A minibinder against a Bacteroidales sigma-70 factor

One arginine on the target holds the starting binder in two ways, through a salt bridge and through a hydrogen bond to the binder's backbone. The target is an RNA polymerase sigma-70 factor from Bacteroidales, or possibly one domain of it, and the binder is a helical protein of 91 residues. All structures here are computed, and calculation, not experiment, decides whether a mutation strengthens, weakens or maintains binding.

Target sequence: MESWNFSKLYTEYYKRAFLFAKSYVRDEMAAEDIASDALIRLWDTLKQETVEHPLALLTFILRNQSLNYLKHEAIHQEAMEHISQKRIRDIHYRISSLEACNPEEIFSTEITEILRRTLASLPEQTRRIFIMSRYKQMSIKEISEQLHLAPKSVEYHITKSLKALRVALKDYLPIFYLLFYTHLHSH

Starting binder: MSELLTELLELDASVVRSSSGGSSESKFLATPMLFLILGASELEEDAQEEVYEKYKDDIEEAMNGNADEIFRLIDRVLKVVEKALEEQRRR

Computed backbone of the complex, before any changes:
Amino acid sequence: MESWNFSKLYTEYYKRAFLFAKSYVRDEMAAEDIASDALIRLWDTLKQETVEHPLALLTFILRNQSLNYLKHEAIHQEAMEHISQKRIRDIHYRISSLEACNPEEIFSTEITEILRRTLASLPEQTRRIFIMSRYKQMSIKEISEQLHLAPKSVEYHITKSLKALRVALKDYLPIFYLLFYTHLHSH
Amino acid sequence: MSELLTELLELDASVVRSSSGGSSESKFLATPMLFLILGASELEEDAQEEVYEKYKDDIEEAMNGNADEIFRLIDRVLKVVEKALEEQRRR
């Protein structure tokens, strides 16, 4: 029965594994290879052992594979004649983040970009109200008074913004929980 | 809008106010808080009410808490929300 479930394992976890790897290595082909290899290693382990937390094990494998890729990339970049010090510094920053389990430094850059694009796609009033609520620290009452809108209208715009962000970030929520859980339990 | 989301948005505002001093602790809370709000907003109303009734006192206490206390609250509630979302998706 366990061997019949590899297709299910792949379907459930591949996208999460790919996004994890891509957030660090930034190379889509490398991220695909890392995600595929990590799932195979997870499956091989599941066939031989009882694993209480398969997703935590997958995250551990992904972290190690991403670290190996970045360390090899750093060596390669340092050996090149026309080295970019900015590129080398960026690679070492990503290595440090993975070693320290600091997903907020790397992941927050990607999340910030998704936020910016998603907010830019919203109607201006919806975007304005969300910015006032989230980034200007205004209560629904304060926004309602400043914009001369009913409080329910303000709530509508906040809810609409949250729905759009939920769609844009849907693949990151489970992965962020894994990184958050790993960070909390390593310290 | 549910009471859970209303209270979580209030907690988010409280975190931002506490962090206006520019501490690294406030930076650590922004992303966890966002994902908690997004996850909670995906729950159906009865699940949101259930989570709120269980954690409403903890959320109110966290509004006066330090960064570590708020972080631990976020962790506890996020685990429950994630579990509830998985159950909701299985229907």

That arginine is the target's Arg134, which pairs with the binder's Asp12 and bonds to the backbone of Ala30. The binder's second helix lies across a largely nonpolar stretch of the target, including Ile111, Leu162 and Phe176, while its fourth helix meets Tyr177 and Phe180. Each mutant is made from, and compared with, the best design so far, called the incumbent.

1. The Gly39Gln variant is predicted to bind the target worse. Gly39, in the binder's second helix, has no stable contact with the target, and the mutant cannot be placed reliably, so its contacts are unknown. Glutamine may need room that glycine leaves free, but the contacts do not settle this.

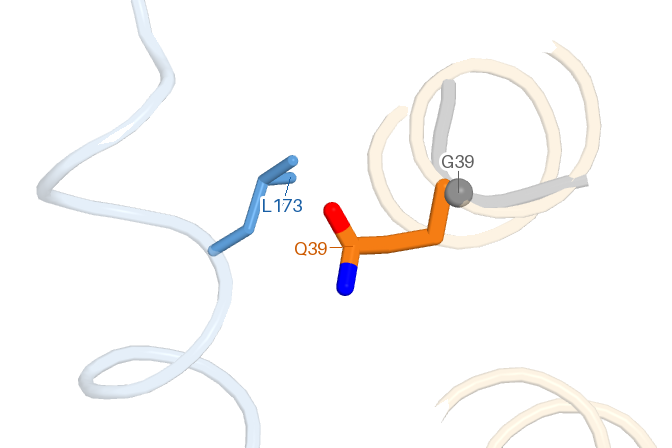
Gly39Gln overlaid on the incumbent's pose near the target's Leu173, with the old side chain gray, the new one orange and target residues blue. Throughout, dashed lines are the polar contacts of just the one model drawn; the text follows the consensus of the predictions, so the two can differ.

2. Here Met1Arg is examined. Predicted binding is diminished by it. Met1, in a loop at the binder's N-terminus, rests against the target's Glu155 and hydrogen-bonds to it through the backbone. Arginine might seem a natural partner for glutamate, yet the mutant's position on the target is uncertain. Methionine's uncharged chain may matter more than a possible salt bridge.

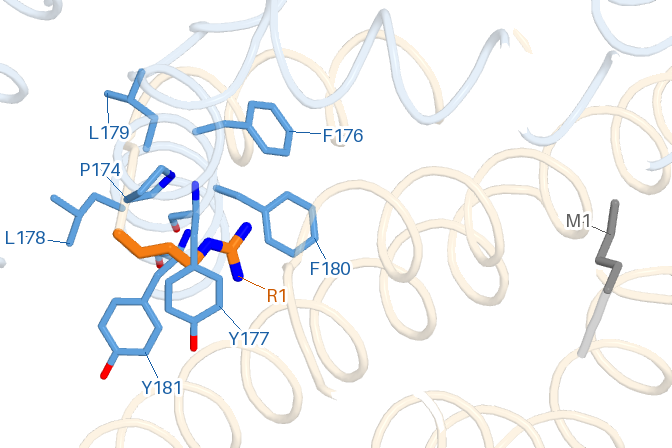
Met1Arg overlaid on the incumbent's pose, with target residues including Phe176, Tyr177 and Phe180.

3. If I had to sum up the prediction for Met1Tyr in a word, it'd be worse. Tyrosine offers plenty of nonpolar surface, but as a broad, rigid ring where methionine is slim and flexible. No dependable arrangement of the complex emerges, which suggests that shape also counts beside the target's Glu155.

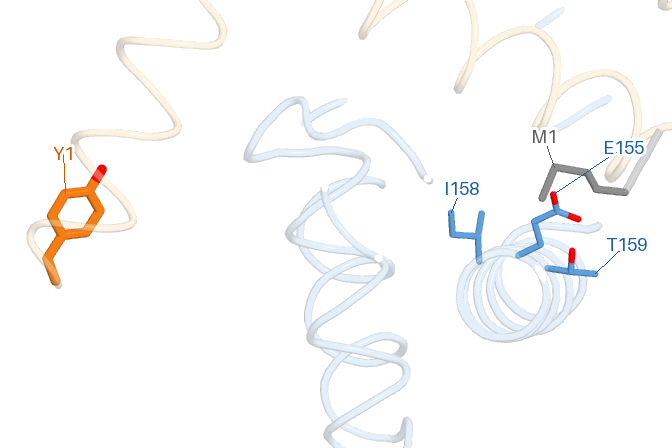
Met1Tyr overlaid on the incumbent's pose, with the target's Glu155, Ile158 and Thr159.

4. The predicted grip of the Leu34Glu variant on the target loosens. Leu34, in the binder's second helix, only grazes the target's Leu115 and Arg134. Glutamate could in principle pair with the arginine, but the mutant finds no well-defined placement. A likely cost is taking a charged group out of water and putting it next to a leucine.

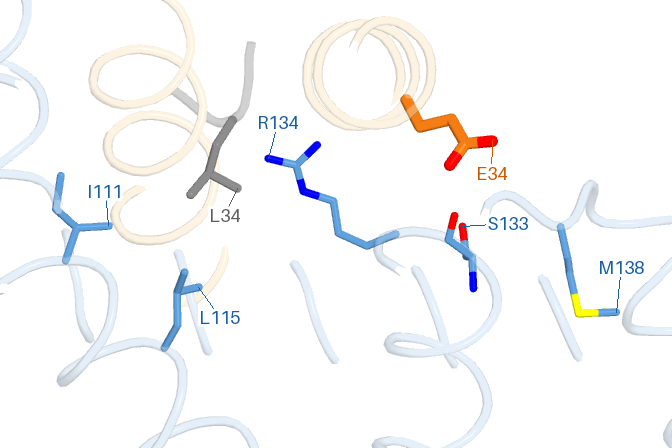
Leu34Glu overlaid on the incumbent's pose, with target residues including Ile111, Leu115 and Arg134.

5. The Glu42Pro variant is expected to bind the target worse. Glu42 lies against the target's Arg166, which also hydrogen-bonds to the binder's Ser41. Proline removes the negative charge and lacks the backbone NH that a helix uses for its own hydrogen bonds. Either loss could explain why this mutant's docking is uncertain.

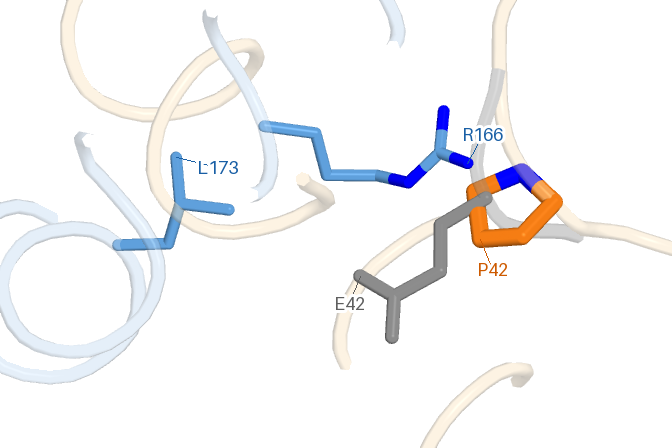
Glu42Pro overlaid on the incumbent's pose, with the target's Arg166 and Leu173.

6. Here Arg17Lys is examined. Computed binding is enhanced by it, and the mutant becomes the incumbent. Lysine, in the binder's first helix, keeps the positive charge and lies against the target's Gln137 just as arginine does. The differences are elsewhere: the binder's Val16 leaves Gln137 for Arg134, Ala13 takes up contact with Gln137, and Phe28 reaches the target's His183. The slimmer side chain perhaps lets the helix settle differently.

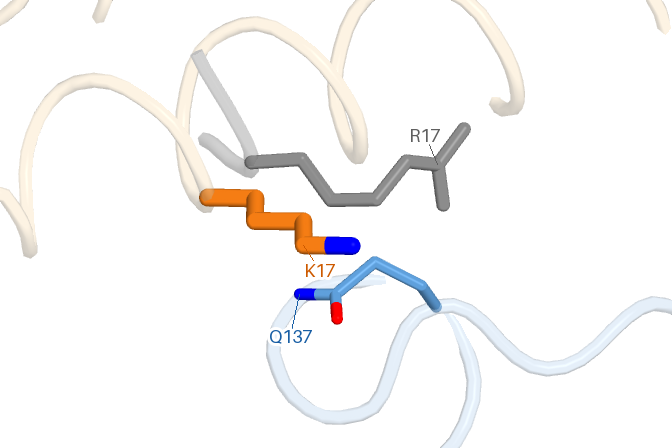
Arg17Lys beside the target's Gln137, with the earlier binder overlaid on the new pose.

7. Summed up briefly, the prediction for Met1Gln is much worse. In this incumbent, Met1 touches the target's Ile140 as well as Glu155, and retains its backbone hydrogen bond. Glutamine is about as long but ends in a polar amide, presumably a poor neighbor for isoleucine. The mutant's placement is too doubtful to read contacts from.

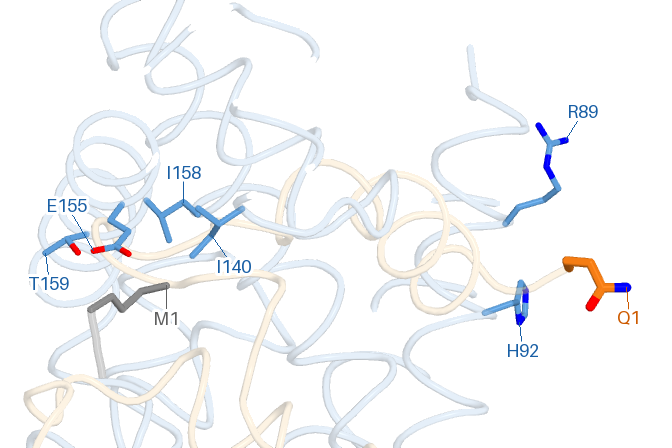
Met1Gln overlaid on the incumbent's pose, with target residues including Ile140, Glu155 and Ile158.

8. The modelled grip of the Val16Thr variant loosens sharply. Val16, in the binder's first helix, sits against the target's Arg134 and Tyr135. Threonine has nearly the same shape, with a hydroxyl in place of one methyl, yet the complex is no longer reliably defined. Since size hardly changes, the spot probably calls for a nonpolar surface.

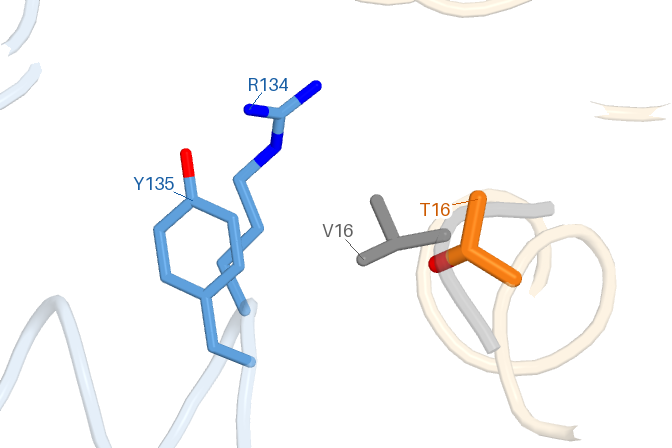
Val16Thr overlaid on the incumbent's pose, with the target's Arg134 and Tyr135.

9. The Met1Lys variant is predicted to bind far worse. Lysine is unbranched and flexible like methionine, but brings a charged tip toward the target's Ile140 and Glu155, and no trustworthy pose results. Taken with arginine, tyrosine and glutamine, this suggests that the position prefers a chain that is both slender and nonpolar.

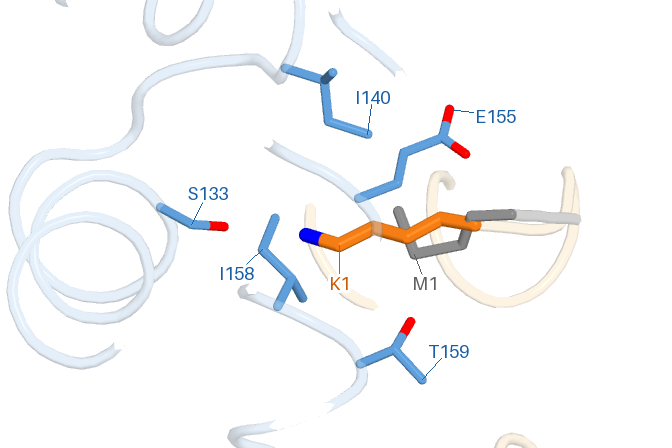
Met1Lys overlaid on the incumbent's pose, with target residues including Ile140, Glu155 and Thr159.

10. Here Glu82Arg is examined. Predicted binding is enhanced by it, and the mutation is carried forward. Glu82, in the binder's fourth helix, touches the target's Tyr177 in the starting design but has no lasting contact in the incumbent. Arginine restores that contact, and the binder's Leu38 also gains the target's Leu169. Arginine's long reach and flat, positive end plausibly suit an aromatic ring better than a carboxylate does.

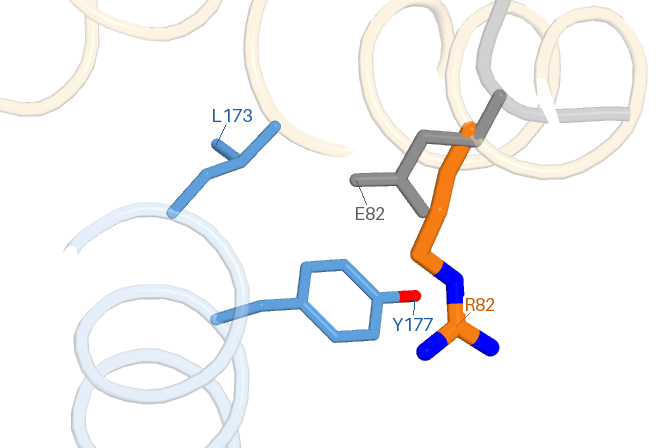
Glu82Arg with the target's Leu173 and Tyr177.

11. If I had to sum up the computed effect of Ser41Tyr, it'd be far worse. Ser41, in the binder's second helix, hydrogen-bonds to the target's Arg166. Tyrosine also has a hydroxyl, but holds it much farther out on a bulky ring. The mutant has no clear seat on the target, probably because the ring crowds the interface and cannot reproduce serine's bond.

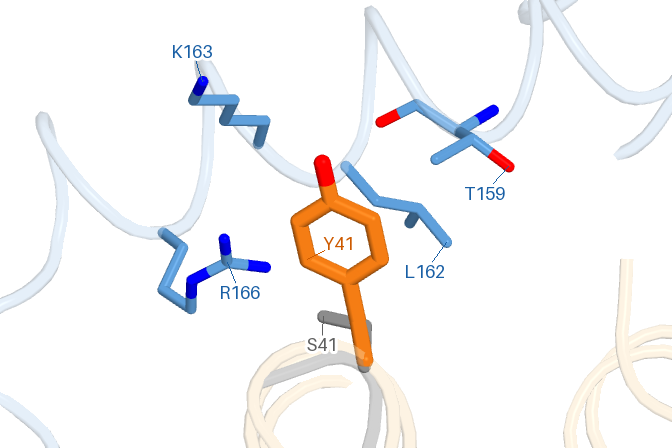
Ser41Tyr overlaid on the incumbent's pose, with target residues including Leu162, Lys163 and Arg166.

12. The expected grip of the Leu9Gly variant loosens greatly. Leu9, in the binder's first helix, makes a hydrophobic contact with the target's Ile158 in the incumbent. Glycine removes that side chain altogether and also tends to destabilize helices. Both effects may contribute, and the mutant cannot be positioned with any assurance.

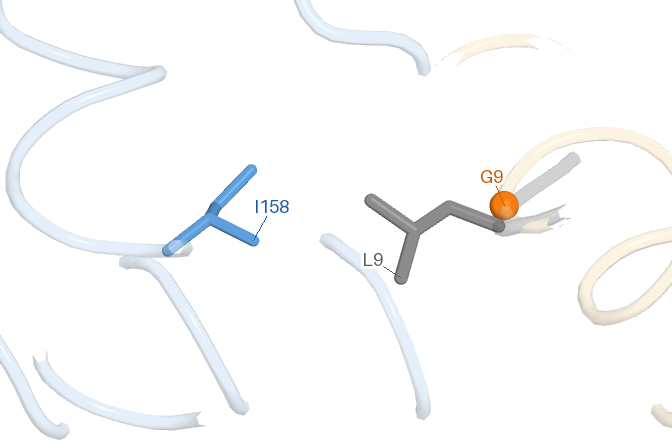
Leu9Gly overlaid on the incumbent's pose, with the target's Ile158.

13. The Leu34Met variant is predicted to bind the target much worse. The binder's Leu34 now sits squarely against the target's Leu115 and Arg134. Methionine stays nonpolar but trades a branched shape for a longer, more mobile one, and the mutant's pose is unresolved. It may fit this particular arrangement poorly, though the contacts alone cannot explain so large a drop.

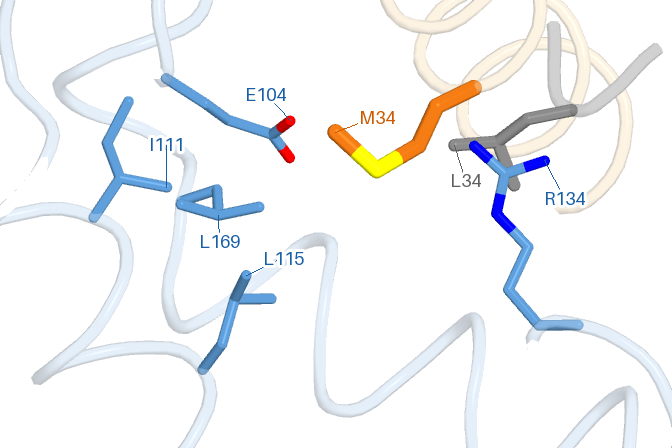
Leu34Met with target residues including Ile111, Leu115 and Arg134.

14. Here Pro32Ser is examined. Predicted binding is greatly enhanced by it, and this mutant takes over as the incumbent. Serine, in the binder's second helix, touches the target's Phe176 and Phe180 just as proline does. Elsewhere, the binder's Ser24 gains a hydrogen bond to Asn102 and a contact with Glu105, and Ala13 reaches Arg134. The binder's Thr31 loses Phe176, and its Phe71 loses Leu184. Because position 32 keeps its partners, the benefit probably comes from the backbone: removing proline may let the helix relax and bring its earlier residues onto the target.

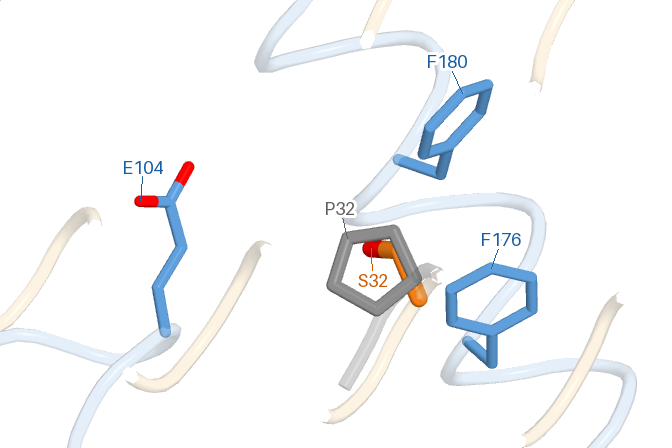
Pro32Ser with the target's Glu104, Phe176 and Phe180.

15. If I had to sum up the prediction for Leu34Met on this new background in a word, it'd be neutral, and the incumbent stays. The binder's Leu34 now only brushes the target's Ile111, Leu115, Arg134, Leu165 and Leu169, while methionine settles against Arg134. The mutation that fares so badly in mutant 13 is tolerated once Ser32 is present, perhaps because position 34 is less tightly enclosed. A substitution's effect can depend on its background.

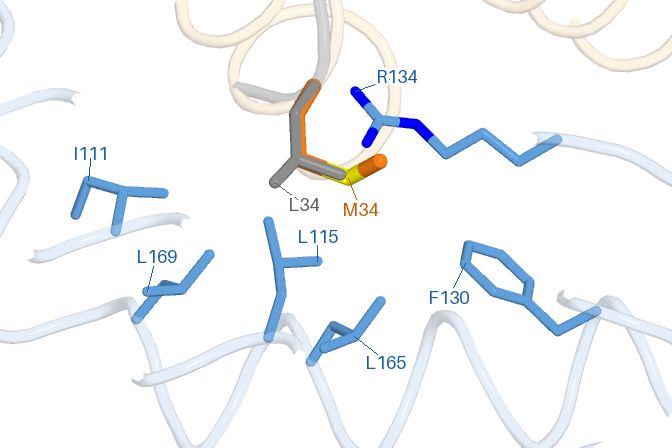
Leu34Met with target residues including Leu115, Arg134 and Leu169.

The best design overall is mutant 14, which carries Arg17Lys + Pro32Ser + Glu82Arg. It is predicted to bind far better than the starting design, and its interface is modelled with confidence.

Final binder: MSELLTELLELDASVVKSSSGGSSESKFLATSMLFLILGASELEEDAQEEVYEKYKDDIEEAMNGNADEIFRLIDRVLKVVRKALEEQRRR

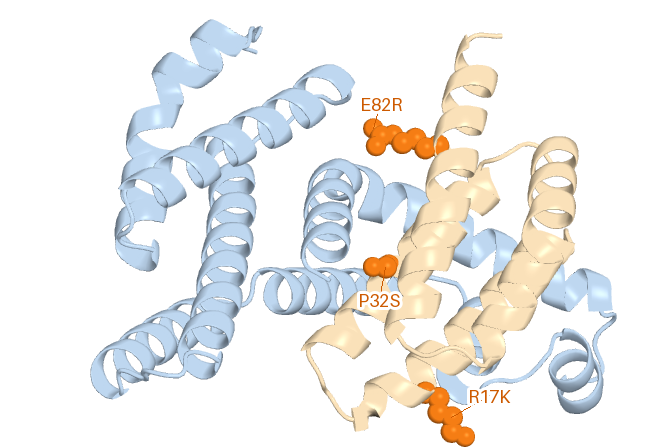
The whole final complex, with the target pale blue, the binder pale orange and the side chains that differ from the start as orange spheres.

What the predictions favor is a nonpolar center bordered by well-placed polar contacts. In the final model, the binder's Phe35, Ile37 and Leu38 cover the target's hydrophobic surface, including Phe107, Ile111, Leu162 and Leu169, while Phe28, Phe71 and Ile74 gather around the target's Phe180. The binder's Asp12 forms a salt bridge with Arg134, and Lys27 forms one with Glu105. These positions are never mutated, so their importance is inferred from contacts alone.

Among the binder positions tested, the predictions favor methionine at 1 beside the target's Ile140 and Glu155, nonpolar side chains at 9 and 16, and a small hydrogen-bonding residue at 41 facing Arg166. They prefer lysine to arginine at 17, serine to proline at 32, and arginine to glutamate at 82, against Tyr177. Position 34 is best left as leucine, although methionine is tolerated alongside Ser32. They disfavor proline at 32 or 42, added bulk at 39 or 41, and polar or charged groups at the nonpolar contacts, even where an opposite charge on the target lies temptingly close.